The target is a response regulator transcription factor from Frankiaceae, or possibly one domain of it: MLRGLLAEETKTVGRLTLTPRELEVLAQVSLGLSNVETARRLTVSPETVKAYLRSIMRKLGVRNRTAAVHAARQMGMLP

The starting binder is a nanobody: QVQLVESGGGLVQSGDSLRLSCTASGRSIRGFILGWYRQAPGKRRELVADIAVGGLTKYADSVKGRFTISRDNTKDTVYLQMNSLKPEDTAVYYCNAVHILTGKEYWGKGTQVTVSS

Predicted complex (target, then binder):
């Protein structure tokens, strides 16, 4: 089966899943880092961190960052 | 390596209710976005409802107010409560699961729902 057909379905599904960069942001937030501290570690702006957090919360279906961290821990996503 | 098994379909009258269940085996559903899709003869498969890892739900406009999706992570089961059924709800209903990290997608074999007028 050609990967191209799976890639189109994966693109649709990928819209719903966490990206590697979003996982990096979530990991820093789970350690208690602020948006500014997270931005510094990942070499992005605090506004970029905020945008990642909004995307993470939407994808996880939670309303705040504490709930996002909780959901991630419940799934075994964080060390 | 996830199996999804739907149950609860059948033949009902317009206005009746049905509850569909979909039980997963192989892995916990906790990391999955879960959904119900349906396909009527001659039509494309369409999303009916989905429920995020964190519990937020989304519905097709045609079923809002009548259908409710829920999940029980302790039983590895997703439900679709279908109230006020109409003949246009007649379709094969498929359970769907997508892992939030890997994007791996799994489908059940489907359960027939037929609503007579």
């Amino acid at each position: 089966m050609l990967r191209g057909l799976l890639a189109e379905e994966t693109k649709t599904v990928g819209r719903l899943t966490l990206t590697p960069r979003e996982l990096e942001v979530l990991a820093q937030v789970s350690l208690g880092l602020s948006n500014v501290e997270t931005a510094r570690r990942l070499t992005v702006s605090p506004e970029t961190v905020k945008a990642y957090l909004r995307s993470i919360m939407r994808k996880l279906g939670v309303r705040n960052r504490t709930a996002a961290v909780h959901a991630a821990r419940q799934m075994g996503m964080l060390p | 390596q996830v199996q999804l098994v739907e149950s609860g379909g059948g033949l009902v009258q317009s206005g009746d209710s049905l509850r569909l269940s979909c039980t997963a085996s192989g892995r916990s559903i906790r990391g999955f976005i879960l959904g119900w899709y349906r396909q009527a003869p001659g039509k494309r498969r369409e999303l009916v409802a989905d429920i995020a890892v964190g519990g937020l739900t989304k519905y097709a406009d045609s079923v809002k107010g009548r259908f409710t999706i829920s999940r029980d992570n302790t039983k590895d089961t997703v439900y679709l409560q279908m109230n006020s059924l109409k003949p246009e709800d007649t379709a094969v209903y498929y359970c769907n699961a997508v892992h939030i990290l890997t994007g791996k997608e799994y489908w059940g074999k489907g359960t027939q729902v037929t609503v007579s007028s």

The site is a largely helical surface where the target's V13, L16, L18, L23, L60, M75 and M77 offer hydrophobic contact, with the acidic E9 nearby. All three of the nanobody's binding loops reach it: CDR1 through I33, CDR2 through V53, G54 and L56, and CDR3 through V98, I100 and L101. Nanobody numbering is sequential along the chain.

All structures and effects here come from computed predictions, and none is measured. Each design is compared with the reference, the best one up to that point, beginning with the starting nanobody.

The first design makes the replacement G103L in CDR3, which is expected to hurt. The glycine only grazes the target's V13 and T17, and with leucine the binder cannot be placed reliably. The loop may need glycine's flexibility, or there may be little room for a side chain.

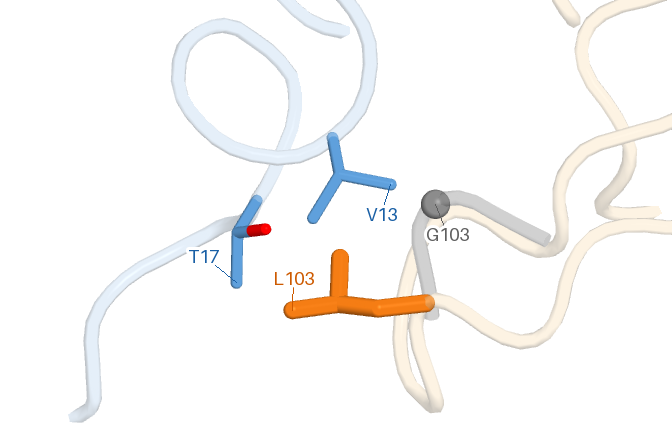
G103L near the target's V13 and T17, with the old side chain gray, the new one orange and target residues blue. Dashes in these pictures mark polar contacts in a single prediction; the discussion ignores those that don't recur across predictions.

Pairing D50Y in CDR2 with H99Y in CDR3 is expected to help. D50 has no lasting contact, whereas Y50 lies against the target's V13 and L16, a more natural setting for an aromatic ring than for a charge. Position 99 stays peripheral. The binder also repositions, bringing its I33 against the target's V13 and its R44 into a salt bridge with the target's E9. The credit cannot be divided, and both replacements enter the reference.

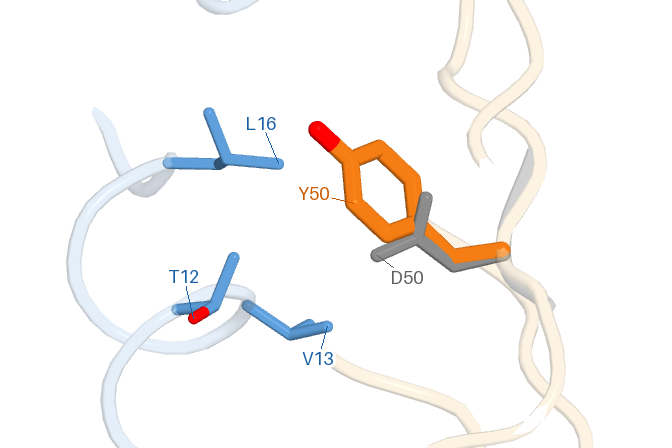
D50Y with the target's T12, V13 and L16, the old binder overlaid on the new pose.

R30Y, in CDR1, is expected to help. The arginine only brushes the target's Q74 and M75, while tyrosine rests against both, probably because a flat ring offers them a broader surface. In CDR3, I100 gains contact with the target's K59 and L101 with its M75. The R44 salt bridge disappears, but the design becomes the reference.

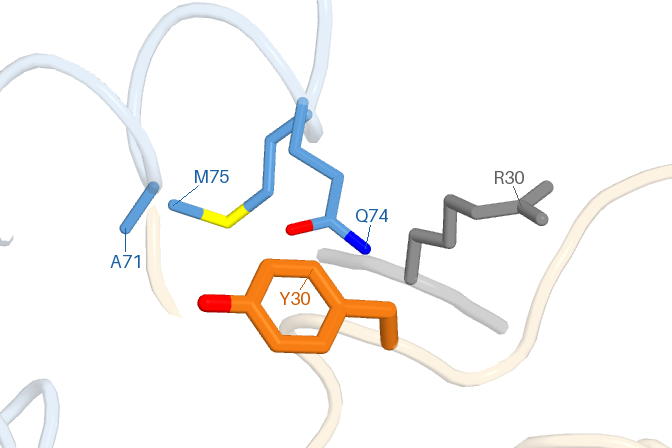
R30Y beside the target's A71, Q74 and M75.

Next comes A52T in CDR2, which is expected to help. Alanine hardly reaches the target's L16, but threonine forms a hydrogen bond to the backbone of the target's L60. The binder's G54 already bonds to that residue, so the hydroxyl plausibly adds a second anchor. T52 is kept.

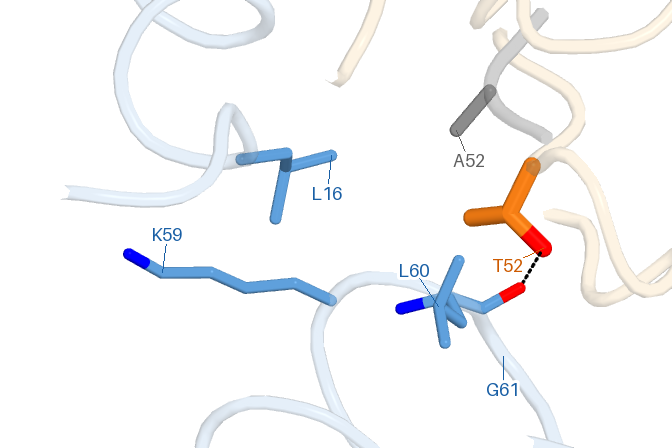
A52T with the target's L16, K59, L60 and G61.

Together, G31S in CDR1 and I100L in CDR3 are expected to hurt badly. Serine makes fuller contact with the target's M75 than glycine does. Leucine keeps the backbone hydrogen bond to the target's L18 but loses isoleucine's contacts with K59 and L60, and the binder's L101 leaves M75. The losses point toward position 100, though this pair cannot establish that.

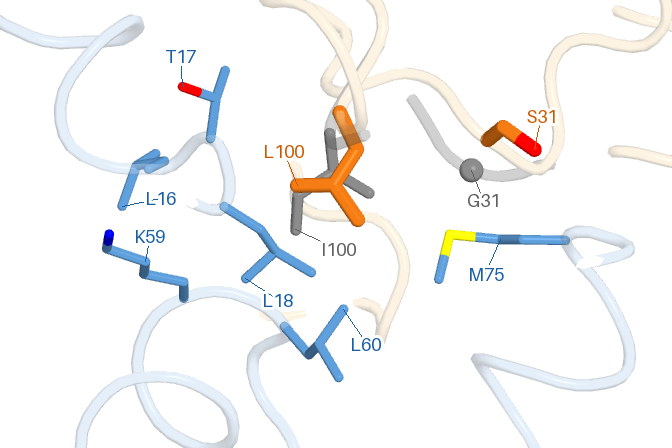
I100L and G31S with the target's L18, K59, L60 and M75.

The CDR1 combination of G31D and I33V is expected to hurt a great deal, and it yields no dependable model of the complex. In the reference, G31 skims the target's M75 and I33 covers its V13 and L16. A charge beside methionine or a shorter side chain on the hydrophobic patch could each be responsible.

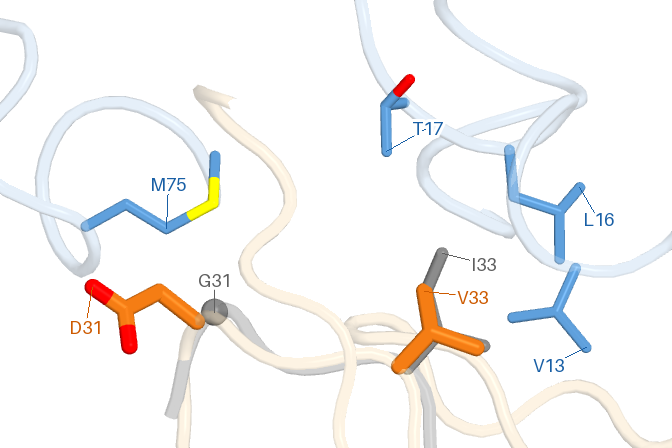
I33V and G31D with the target's V13, L16, T17 and M75.

Two methionines, G54M in CDR2 and I100M in CDR3, are expected to hurt severely. M54 touches the target's L60, G61 and V62, but the backbone hydrogen bond to L60 is gone, as is the binder's V53 contact there. M100 loses the target's T17 and M75. Added bulk apparently fails to make up for these losses, whichever replacement matters more.

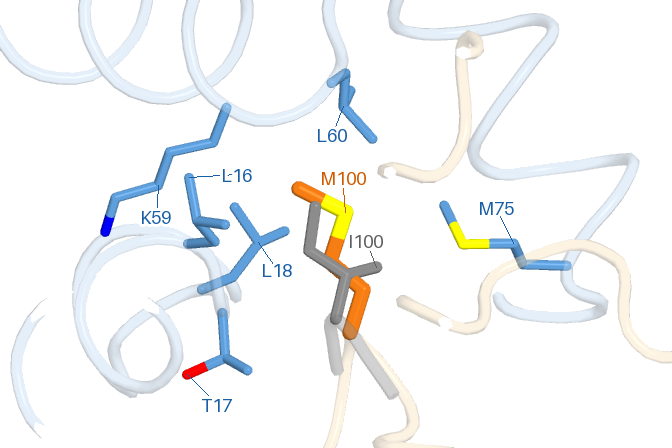
I100M among the target's T17, L18, K59, L60 and M75.

On its own, I100L is expected to hurt badly. Leucine retains the backbone bond and most of isoleucine's neighbors, losing only the target's K59. That seems a small change for so large an effect. Since the two side chains differ only in where they branch, exact shape probably matters here, and this replacement could account for the earlier result with G31S.

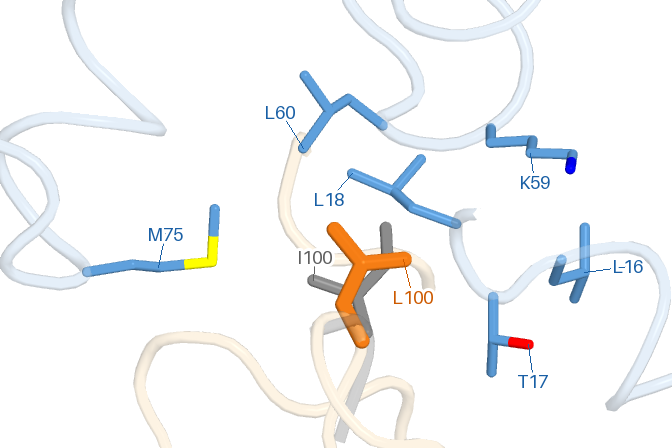
I100L among the target's T17, L18, K59, L60 and M75.

A design with Y50N and L56D, both in CDR2, is expected to hurt substantially. D56 keeps leucine's contact with the target's G61 and adds a salt bridge to its R63, while the binder's Y99 bonds to the backbone of M75. However, N50 loses the target's V13 and scarcely meets L16, and the binder's I33 also leaves V13. The lost hydrophobic cover may outweigh the new polar contacts.

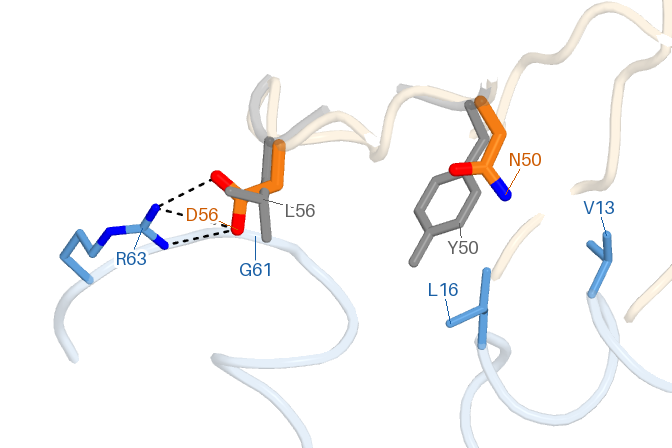
Y50N and L56D with the target's V13, L16, G61 and R63.

The CDR3 replacement E105T is expected to help. Neither side chain holds a consistent contact, so the effect looks indirect. In the starting design E105 sits near the target's E9, and removing a like charge may ease the approach. In the nanobody's framework, R45 now forms a salt bridge with E9 and W107 meets the target's T10, although I100 gives up T17. This is the new reference.

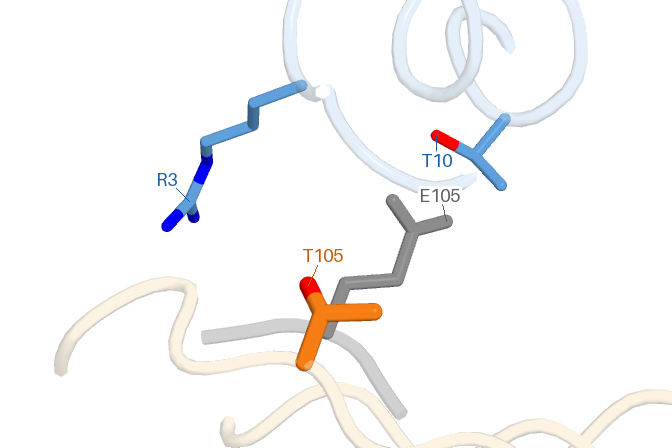
E105T with the target's R3 and T10.

Y99N, in CDR3, is expected to make little difference. Tyrosine only skims the target's T17 and M75, and asparagine just T17, while the framework's L47 loses contact with the target's T12. The ring seems to contribute little, which hints that D50Y drove the earlier paired gain. The reference keeps Y99.

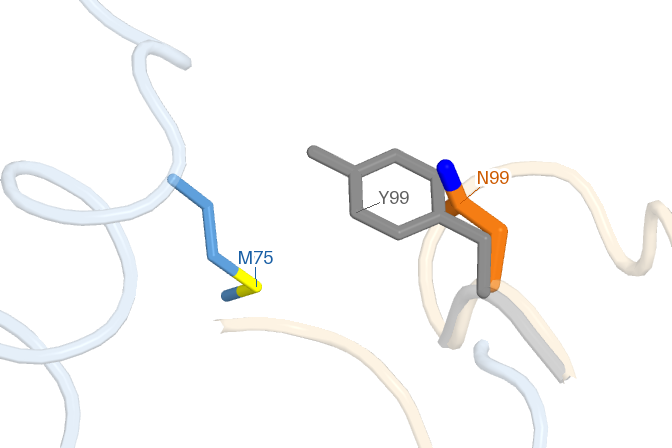
Y99N near the target's M75.

With Y50I, the change is expected to hurt greatly. Isoleucine reaches the target's V13 but not L16, whereas tyrosine spans both. The binder also loses the R45 salt bridge, the L47 contact with T12 and the V53 contact with L60. Hydrophobicity alone appears insufficient, and the ring's breadth may help seat the whole binder.

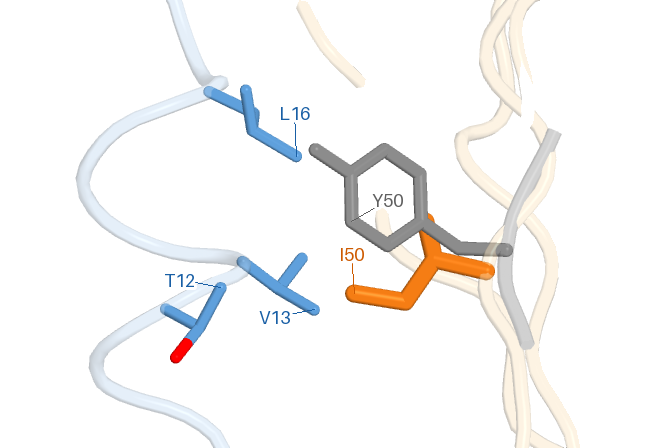
Y50I beside the target's T12, V13 and L16.

Combining L56R in CDR2 with V98N in CDR3 is expected to help. L56 by now only grazes the target's G61, while the longer arginine forms a hydrogen bond to the backbone of its R58. N98 preserves valine's contact with the target's V13 and adds a hydrogen bond to its T17. Either bond could explain the gain, and both replacements are carried forward.

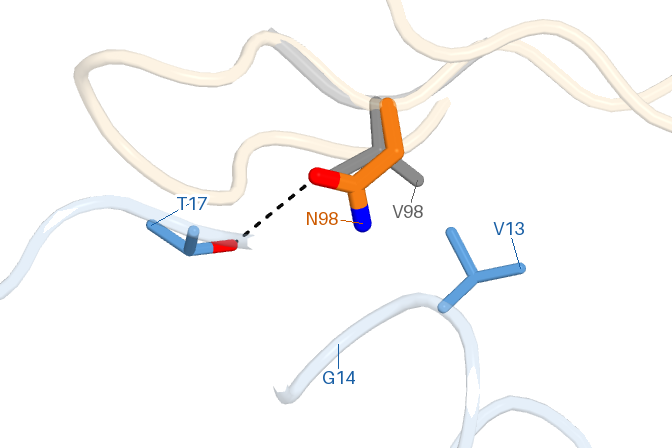
V98N with the target's V13, G14 and T17.

G54K is expected to hurt badly. Glycine bonds backbone to backbone with the target's L60, and with lysine no trustworthy binding position emerges. Together with the methionine design, this suggests that CDR2 approaches too closely for a side chain, or needs a backbone shape that favors glycine.

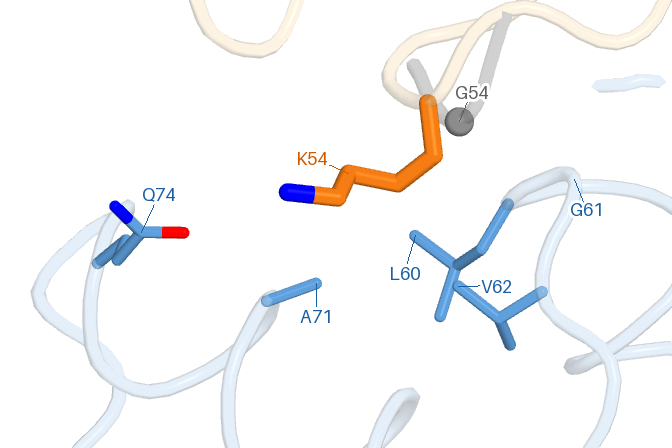
G54K near the target's L60, G61 and V62.

Back in CDR3, G103Y is expected to hurt considerably. Glycine brushes the target's T17, and the much larger tyrosine adds only a glancing contact with its G14. The binder's R56 gains contact with the target's G61, but R45 loses its salt bridge. As with leucine, bulk here may disturb how the loop sits.

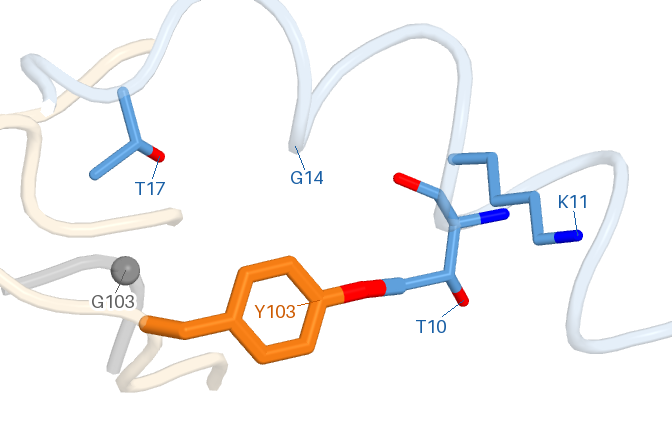
G103Y with the target's T10, K11, G14 and T17.

Y50I and G54V together are expected to hurt severely, leaving the binder's placement uncertain. They replace the ring over the target's V13 and L16 and the glycine bonded to its L60. Y50I is already strongly unfavorable alone, so this says little about valine itself.

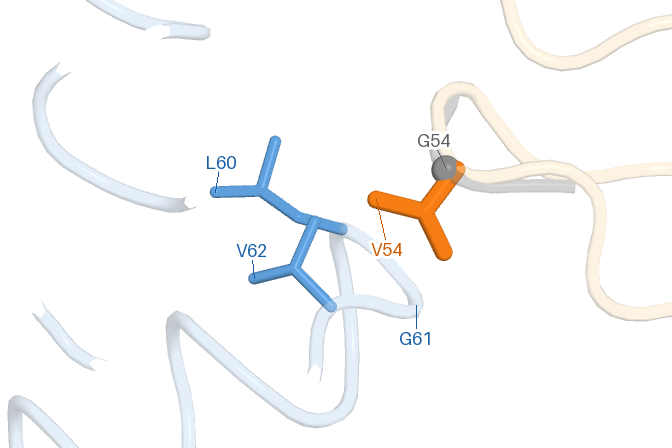
G54V near the target's L60, G61 and V62, with the variant overlaid on the earlier design's pose.

The CDR3 pair N98I and Y99H is expected to hurt a great deal. I98 still touches the target's V13 but cannot make asparagine's hydrogen bond to T17. H99 remains marginal, and the binder's R56 gains contact with the target's R58. Because position 99 tolerates asparagine, the missing bond at 98 is the likelier cause, though it is not isolated.

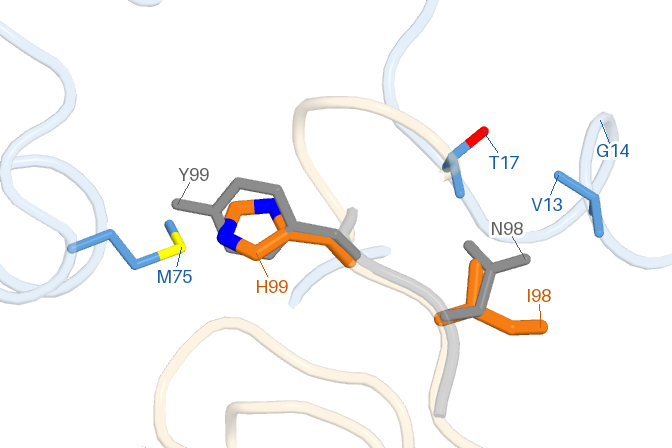
N98I and Y99H with the target's V13, G14, T17 and M75.

Y30F, in CDR1, is expected to leave things about the same. Both rings lie against the target's A71, Q74 and M75, so the hydroxyl seems dispensable. The binder's R56 trades its hydrogen bond to the target's R58 for contact with G61, suggesting that this bond is not essential either. The reference keeps Y30.

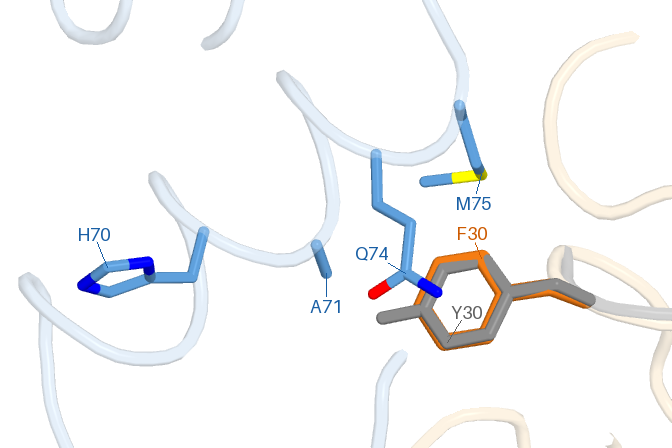
Y30F beside the target's H70, A71, Q74 and M75.

The best design overall carries R30Y, D50Y, A52T, L56R, V98N, H99Y and E105T. It is predicted to be far better than the start, with a confidently modelled interface.

Its sequence is: QVQLVESGGGLVQSGDSLRLSCTASGRSIYGFILGWYRQAPGKRRELVAYITVGGRTKYADSVKGRFTISRDNTKDTVYLQMNSLKPEDTAVYYCNANYILTGKTYWGKGTQVTVSS

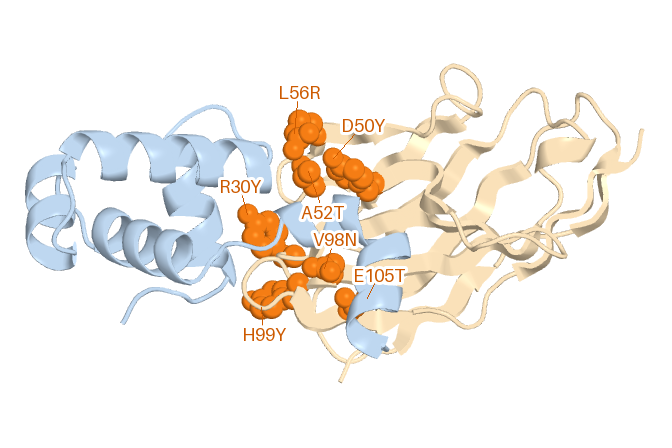
The final complex, with the target pale blue, the binder pale orange and side chains that differ from the start as orange spheres.

Against this target, the predictions favor well-fitted hydrophobic contacts. The binder's position 100 prefers isoleucine against the target's L18, K59, L60 and M75, with L101 alongside on L23, M75 and M77. Position 50 prefers tyrosine, sharing the target's V13 and L16 with I33. Position 30 wants an aromatic ring over the target's A71, Q74 and M75, and either tyrosine or phenylalanine serves.

Around that core, the models favor hydrogen bonds: threonine at 52 and glycine at 54 to the backbone of the target's L60, the I100 backbone to L18, and probably asparagine at 98 to T17. Near the target's E9, they favor neutral threonine over glutamate at 105, with the framework's R45 supplying the opposite charge. Position 99 looks more forgiving, and the value of arginine at 56 is unsettled. The predictions argue against large side chains at glycines 54 and 103, smaller residues at 50, and even the modest step from isoleucine to leucine at 100.